# Fitting an antibody to a bacterial microcompartment protein

The starting design is an antibody Fv, a heavy-chain and a light-chain variable domain, with no dependable placement on its target, a bacterial microcompartment protein homohexamer. Every structure and outcome here is a computed prediction, not an experimental measurement.

Target sequence: MGDALGLIETQGLVACIEAADAMCKAANVELIGYENVGSGLVTAMVKGDVGAVKAAVESGLEAAQRVGTVVTSLVIARPHNDIQKIVAQYKVTE

Starting design: VH: QVQLVQSGPEVKKPGTSMKISCKASGFNASMFSIQWVRQARGQRLEWIGWILLGDGKTNYAQKFQERVTITRDMSTSTAYMELSSLRSEDTAVYYCAAAYFTTYILVYWGQGTLVTVSS VL: DIQMTQSPSSLSASVGDRVTITCRASQSIDDELNWYQQKPGRAPKLLIYAADDLLSGVPSRFSGSGSGTDFTLTISSLQPEDFATYYCQQDEELPPTFGQGTKLEIK

Folding the sequences together gives this model.
């Protein structure tokens, strides 16, 4: 069963870190990582059960808005196989 | 944020080709597809296809598959859509749009390019 | 292809009105439905995705509902800037397809 994908795009890294922290604390989701979208934009991504991802994004949006600007937030409930292959390339390695 | 700027309007004769550019700024190749949609006057939006900017993979609507080519230039962060064998019914405003990955949730849009096909 | 049919095709309303626009898919698309707003001479603007998820920055007076084949877009208290054409779009199957649009005009 494919996981849902949640993302929050912010202006600057600080708000994005706040979003990611709040997302992970609010629900049982896995942080996939951060991506620099360009022009100072940063995107945090999480995966998990769709209900958990929705709750995480809601909480992350609120947290990010308190410290900065949120540009976009998105929940992809059933990522297509092509999307799942692309997202798998972002696995964080230690 | 991603910003999409398209090339200017074109007037073409039937049987010729047209090629529209879509320059993306704020680009991260691994996160976005550029998708093309057209809208004839008074008509609904019609999806044409996409390109993944990162690797150049494409996907086209079956209706356009024999006439459309979508390409990209990595050095300029620009996608191109070429439509060949133009007919009067190809007259439309052509939009590029960006989606995260290959979703069809079109979050960012270019300003549109009017292409007129007439004799 | 999945056909998308919107109702009504056009609508006249006054500022402050509650407006509801419907969209029907020719087969089930689960909740894979997006709503766009388009003003004359401008590109479409995404409002709602996954039937009921409001894009960040879109006013809370916009809401979406539905699943399967029948979907609605609601504007709870119409504002002057809301006069536009609205399109639904399914993203369940390729090719993604759009409704014919609902033009919302000032009364």
């Amino acid at each position: 069963m494919g996981d849902a994908l949640g993302l929050i795009e912010t202006q600057g890294l600080v708000a994005c870190i706040e979003a990611a922290d709040a997302m992970c604390k609010a629900a049982n989701v896995e942080l996939i990582g951060y991506e620099n979208v360009g022009s100072g934009l940063v995107t945090a991504m999480v995966k998990g059960d769709v209900g958990a991802v929705k709750a995480a994004v809601e909480s992350g949006l609120e947290a990010a808005q308190r410290v900065g600007t949120v540009v976009t937030s998105l929940v992809i409930a059933r990522p297509h196989n092509d999307i799942q292959k692309i997202v798998a390339q972002y696995k964080v390695t230690e | 944020q991603v910003q999409l700027v398209q090339s200017g309007p074109e007037v073409k004769k039937p049987g010729t080709s047209m090629k529209i550019s879509c320059k993306a700024s704020g680009f991260n190749a691994s996160m976005f597809s550029i998708q093309w949609v057209r809208q004839a006057r008074g008509q609904r939006l019609e999806w044409i296809g996409w390109i993944l900017l990162g690797d150049g993979k494409t996907n086209y609507a079956q209706k356009f598959q024999e006439r459309v080519t979508i390409t990209r230039d990595m050095s300029t962060s620009t996608a191109y859509m070429e439509l060949s064998s133009l007919r009067s019914e190809d007259t439309a405003v052509y939009y590029c749009a960006a989606a995260y990955f290959t979703t069809y949730i079109l979050v960012y849009w270019g300003q549109g390019t009017l292409v007129t096909v007439s004799s | 292809d999945i056909q998308m049919t919107q109702s009504p095709s056009s609508l006249s309303a006054s500022v402050g009105d509650r407006v509801t626009i419907t969209c029907r898919a020719s087969q089930s698309i689960d909740d894979e439905l997006n709503w766009y707003q388009q003003k004359p001479g401008r590109a479409p603007k995404l409002l709602i995705y996954a039937a009921d998820d409001l894009l960040s920055g879109v006013p809370s007076r916009f809401s979406g509902s539905g699943s399967g084949t029948d979907f609605t877009l609601t504007i709870s208290s119409l504002q002057p800037e809301d006069f536009a054409t609205y399109y639904c779009q399914q993203d369940e199957e390729l090719p993604p397809t759009f409704g014919q649009g609902t033009k919302l005009e000032i009364k």

Residues are numbered sequentially along each chain. Each mutant is made from, and compared with, the best design so far, called the incumbent.

## Mutant 1

Problem: What do heavy-chain M31W, Y100V and V107Q do to the starting design?

Solution: The mutant ranks worse, so the start remains the incumbent. Neither design settles into a reliable pose, leaving no contacts to explain the difference.

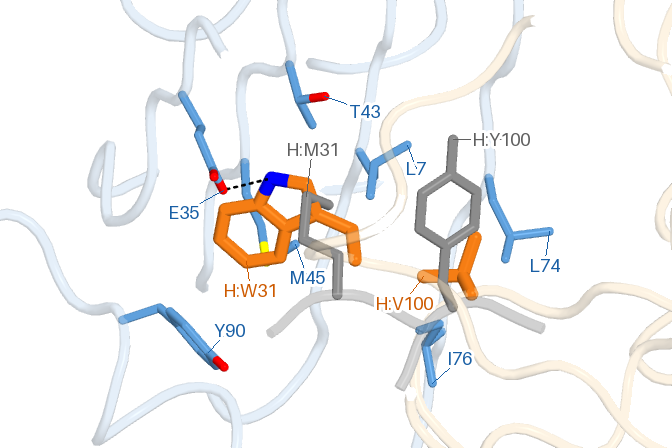
Heavy-chain M31W and Y100V near target L7, E35 and Y90, with old side chains gray, new ones orange and target residues blue. Dashes in these pictures mark polar contacts in a single prediction; a bond that most other predictions lack is treated as absent in the text.

## Mutant 2

Problem: How does heavy-chain N28L fare with light-chain S56I?

Solution: It ranks far better and becomes the incumbent. A credible pose appears, with light-chain I56 in CDR-L2 resting against target L61, V70 and S73, while heavy-chain L28 finds no lasting partner. Isoleucine plausibly suits this largely nonpolar patch better than serine, though neither replacement is tested alone.

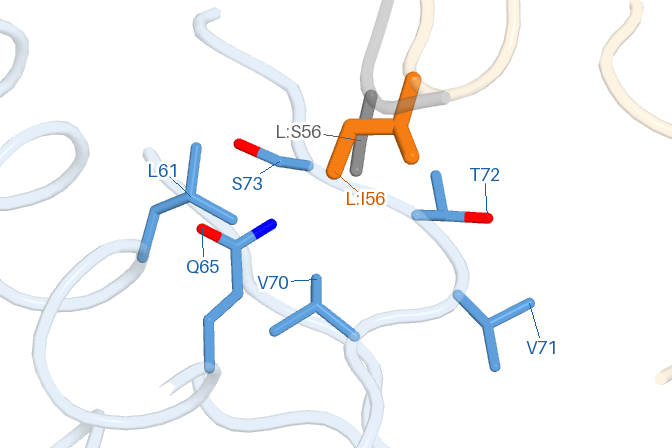
Light-chain S56I beside target L61, V70 and S73.

## Mutant 3

Problem: What follows from heavy-chain Y108D with light-chain D30E and Y49E?

Solution: The set is predicted to be very harmful and is dropped. The pose becomes uncertain. In the incumbent, heavy-chain Y108 hydrogen-bonds to target E9 and T72, and light-chain D30 forms a salt bridge with target R78. Light-chain Y49, a framework residue, covers target L74 and V75 and hydrogen-bonds to the V75 backbone. Short acids probably cannot do the tyrosines' work, and one could repel target E9.

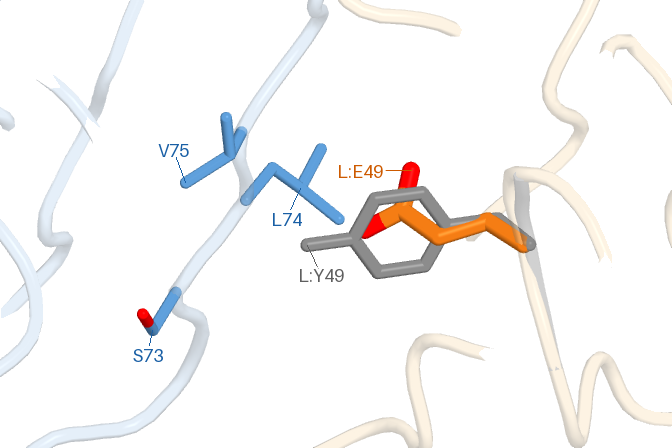
Light-chain Y49E, laid onto the earlier design's pose, with target S73, L74 and V75.

## Mutant 4

Problem: Where do heavy-chain L28M, S30N and L52F leave the design?

Solution: It ranks better, and all three carry forward. Heavy-chain M28 now grazes target V37. Heavy-chain N30 gives up serine's hydrogen bonds to target E35 and brushes Y90. In CDR-H2, F52 keeps leucine's contact with target I86, perhaps covering that helix residue more fully. These modest shifts single out no cause.

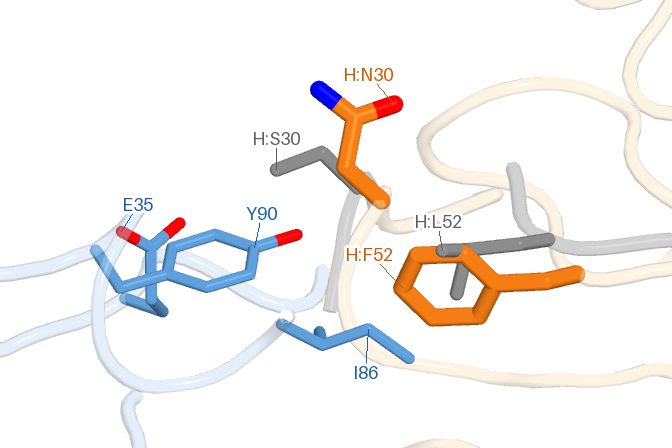
Heavy-chain S30N and L52F with target E35, I86 and Y90.

## Mutant 5

Problem: What is the effect of heavy-chain F27L with light-chain L55R?

Solution: The pair is predicted to be harmful and is discarded. Heavy-chain F27 skims target V37 and G38, and light-chain L55 skims target T72, S73 and L74; neither successor holds a contact. Heavy-chain A29 and F32 also leave target V37, and heavy-chain Y108 loses its hydrogen bond to target E9. Lightly touching residues may help position their neighbours.

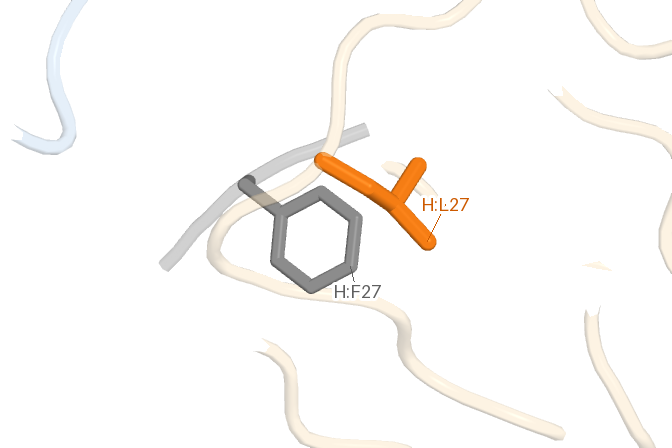
Heavy-chain F27L, with the old binder laid onto the new pose and no target residue close enough to draw.

## Mutant 6

Problem: How do heavy-chain N30D, F32H and F101K rank together?

Solution: Far worse, so the incumbent stays. No reliable pose survives. Heavy-chain N30 had only brushed target Y90, and F32 had leaned on target V37, but F101 in CDR-H3 had filled a hydrophobic patch of target L5, M45, I83, I86, V87 and Y90. Burying lysine's charge there is the likeliest problem.

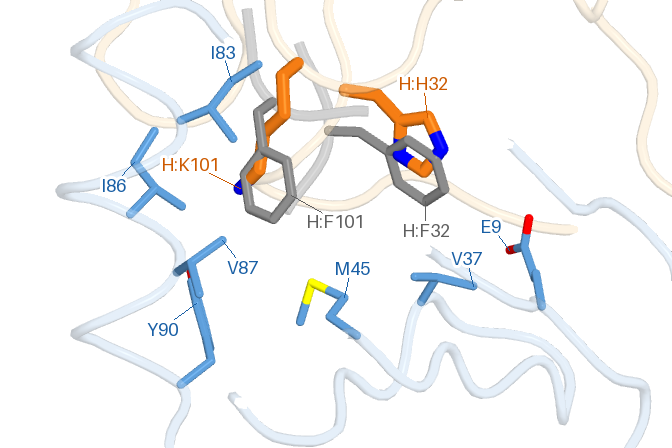
Heavy-chain F101K and F32H with target V37, M45, I83 and I86.

## Mutant 7

Problem: What happens with heavy-chain F32D, T103K and Y108E?

Solution: This mutant ranks far worse and is set aside. Its placement is unresolved. Charges replace heavy-chain F32 against target V37, T103 against target I76 and I83, and Y108 at target E9 and T72. Charges beside nonpolar residues, or an acid facing another acid, could each contribute.

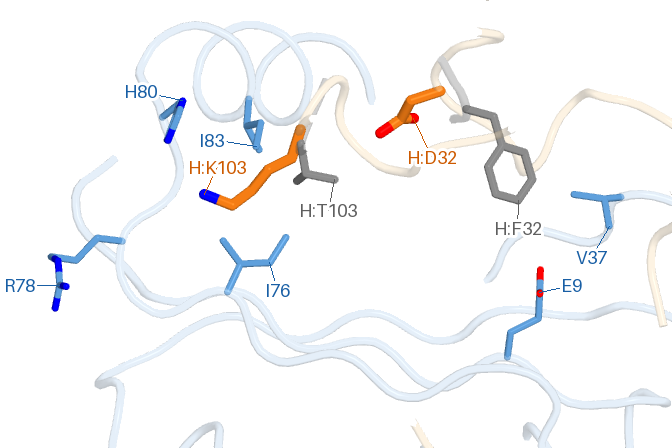
Heavy-chain T103K and F32D near target V37, I76 and I83.

## Mutant 8

Problem: What comes of heavy-chain Y100K and F101H with light-chain D30N?

Solution: The prediction is strongly harmful, and the incumbent stands. The mutant cannot be placed with confidence. Heavy-chain Y100 had lain against target L7, T72 and L74 while hydrogen-bonding to E9; lysine might pair with that acid but offers no ring. Heavy-chain H101 is more polar than its patch probably favors, and neutral light-chain N30 cannot form a salt bridge with target R78.

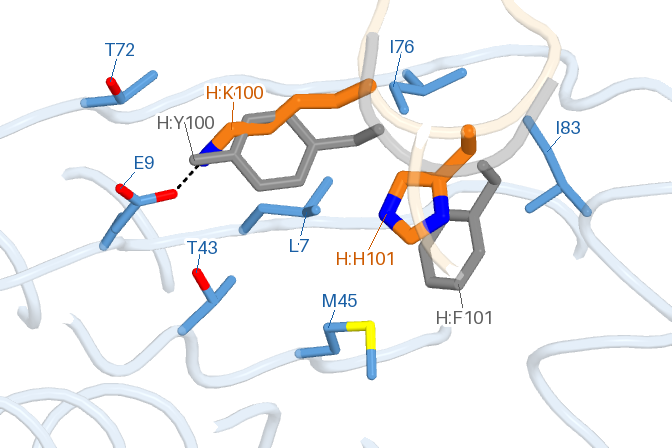
Heavy-chain F101H and Y100K with target L7, E9, M45 and I83.

## Mutant 9

Problem: How does heavy-chain F32I do alongside light-chain D30S and I56S?

Solution: It ranks far worse and is not kept. Heavy-chain I32 loses phenylalanine's contact with target V37. Light-chain S30 only grazes target R78, without the salt bridge. Light-chain S56 skims target V71, T72 and S73, where isoleucine had sat firmly against T72. All three contacts weaken, so the loss may be shared.

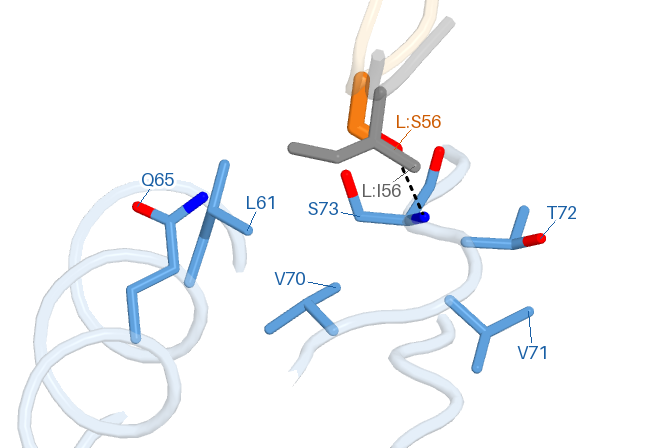
Light-chain I56S beside target V70, V71, T72 and S73.

## Mutant 10

Problem: What about heavy-chain M31L and V107L with light-chain D30E?

Solution: The set is predicted to be helpful and makes the new incumbent. Heavy-chain L31 nestles against target E35, M45 and Y90, whereas methionine met E35 and T43 and made a backbone hydrogen bond to Y90. Heavy-chain L107 presses on target T72 and L74, which valine scarcely reached, and Y100 gains a hydrogen bond to target T43. Light-chain E30 preserves the salt bridge to target R78, suggesting that the tyrosine replacements were the trouble in mutant 3.

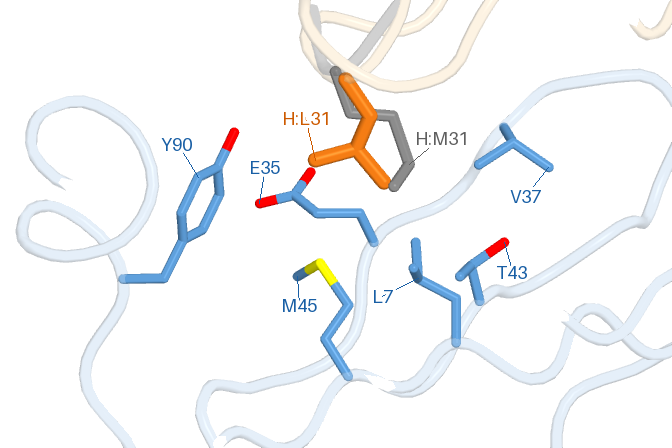
Heavy-chain M31L among target E35, T43, M45 and Y90.

## Mutant 11

Problem: How does the design respond to heavy-chain L31S and Y100F?

Solution: It ranks worse, and the incumbent holds. Heavy-chain S31 hydrogen-bonds to target E35 but gives up leucine's contacts with M45 and Y90. Heavy-chain F100 keeps target L7 and reaches M45 and I76, yet lacks the hydroxyl for bonding to E9 and T43. The new contacts apparently do not repay those lost.

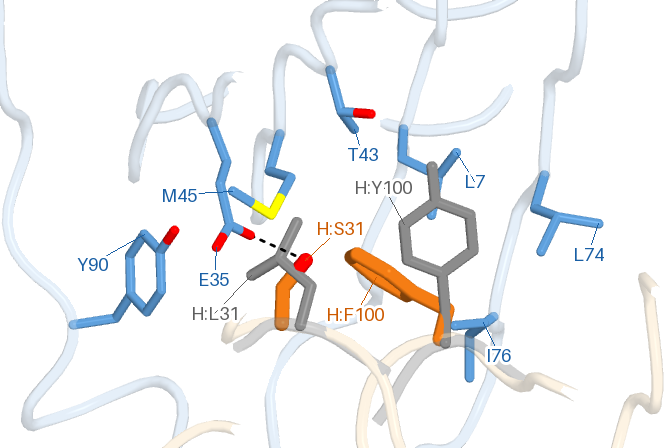
Heavy-chain Y100F and L31S with target L7, E35, T43 and M45.

## Mutant 12

Problem: What results from heavy-chain A29I with light-chain Y49M?

Solution: The pair is predicted to be very harmful and is rejected. Heavy-chain I29 lacks alanine's contact with target V37. Light-chain M49 still meets target L74 but loses the hydrogen bond to the V75 backbone. As with mutant 3, this suggests that tyrosine's ring and hydroxyl suit that strand, though neither mutant isolates the position.

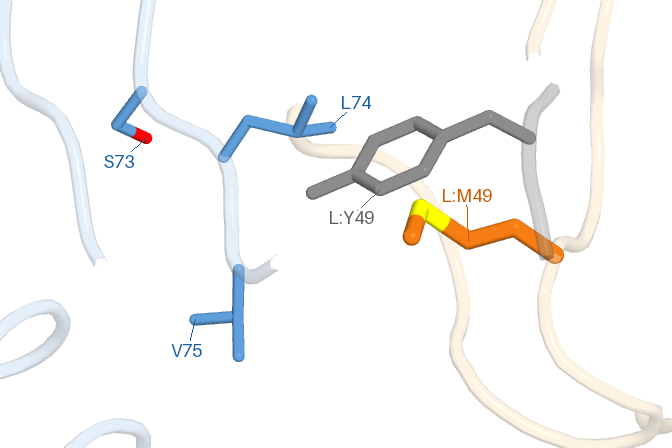
Light-chain Y49M against target S73, L74 and V75.

## Mutant 13

Problem: Where do heavy-chain A29V and F32H place the design?

Solution: It ranks better and takes over as incumbent. Both positions lose contact with target V37, and heavy-chain H32 only grazes target E9. However, heavy-chain M28 now lies against target E9 and E35 and makes a backbone hydrogen bond to E9, so the benefit may come from CDR-H1 resettling. Leaving target V37 is evidently tolerable, and F32H is unlikely to explain mutant 6 alone.

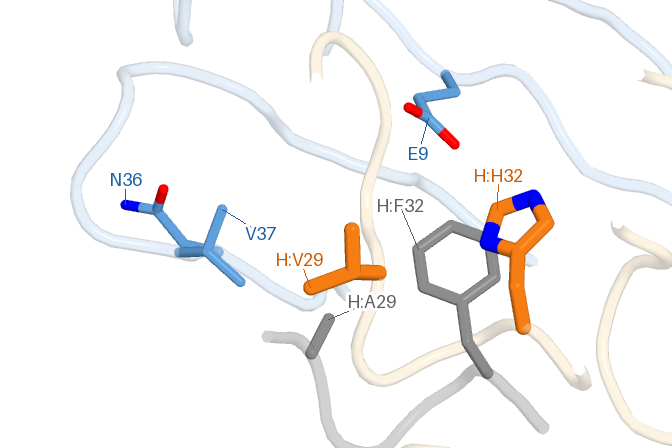
Heavy-chain F32H and A29V near target E9, N36 and V37.

## Mutant 14

Problem: What do heavy-chain G26F, F101Y and T102V bring?

Solution: The mutant ranks far worse, leaving the incumbent in place. Heavy-chain F26 skims target V37, G38, S39 and L41, while M28 loses target E9 and E35. Heavy-chain V102 firms up threonine's light contact with target I83, but Y101 loses phenylalanine's reach to target L5 and M45. A hydroxyl may fit that patch poorly, or replacing glycine may distort CDR-H1.

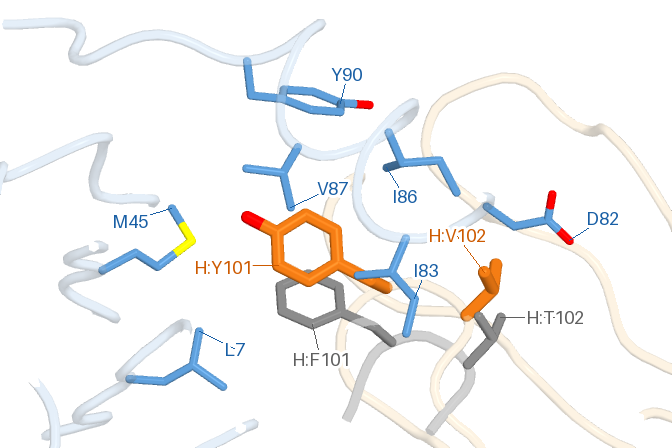
Heavy-chain F101Y and T102V with target M45, I83, I86 and V87.

## Mutant 15

Problem: How does heavy-chain G54Y fare with light-chain D91S?

Solution: The pair is predicted to be strongly harmful and is not adopted. Heavy-chain Y54 only brushes target Q89 and Y90, much as glycine brushed Y90, and light-chain residue 91 stays marginally in touch with target H80. These local contacts explain little, though heavy-chain M28 loses its hold on target E9 and L41.

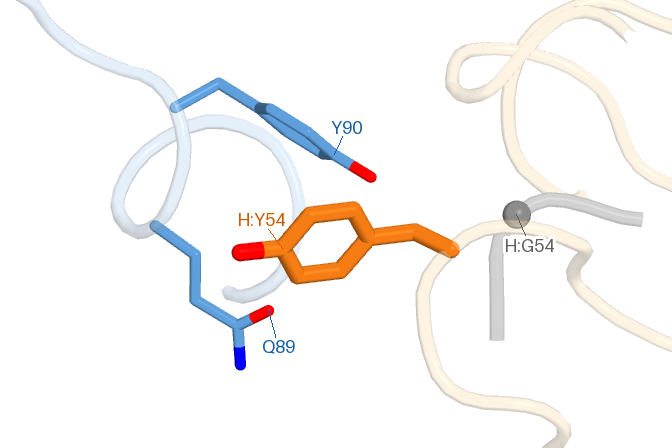
Heavy-chain G54Y beside target Q89 and Y90.

## What this target wants

Mutant 13 is the best overall, ranking far better than the start, with a confidently predicted interface. It carries heavy-chain N28M, A29V, S30N, M31L, F32H, L52F and V107L, and light-chain D30E and S56I.

Final design: VH: QVQLVQSGPEVKKPGTSMKISCKASGFMVNLHSIQWVRQARGQRLEWIGWIFLGDGKTNYAQKFQERVTITRDMSTSTAYMELSSLRSEDTAVYYCAAAYFTTYILLYWGQGTLVTVSS VL: DIQMTQSPSSLSASVGDRVTITCRASQSIEDELNWYQQKPGRAPKLLIYAADDLLIGVPSRFSGSGSGTDFTLTISSLQPEDFATYYCQQDEELPPTFGQGTKLEIK

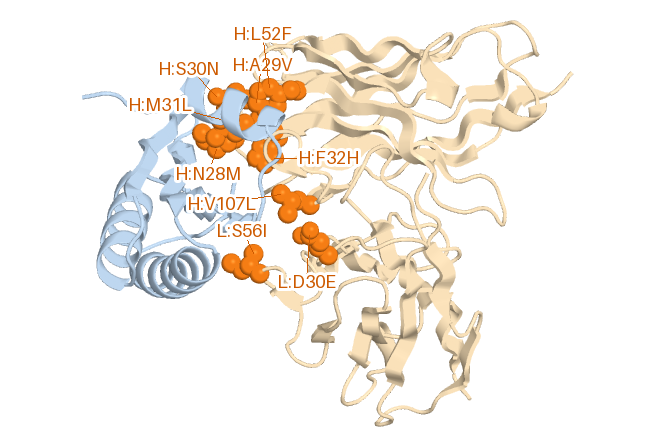
The whole final complex, with the target pale blue, the binder pale orange and side chains that differ from the start as orange spheres.

The predictions favor a nonpolar centre: heavy-chain F101 against target L5, M45, I83, I86 and V87, flanked by heavy-chain F52 on I86, T103 on I76 and I83, and I105 on L74. Flexible or branched nonpolar side chains suit heavy-chain M28, along target E9 and the E35 to V42 stretch; heavy-chain L31, by target T43 and Y90; and light-chain I56, by target L61 and V70.

They also favor tyrosines that both cover surface and hydrogen-bond: heavy-chain Y100 at target E9 and T43, and light-chain Y49 at the target V75 backbone. Heavy-chain N30 adds a hydrogen bond to target E35. Acids belong opposite target bases, with light-chain E30 and E32 at R78 and light-chain D53 at K54.

Though drawn from combined replacements, the predictions argue against charged or polar substitutes for heavy-chain F101, removing those tyrosines, acids at heavy-chain 108, neutralizing light-chain 30, and bulky rings in place of heavy-chain G26 or G54.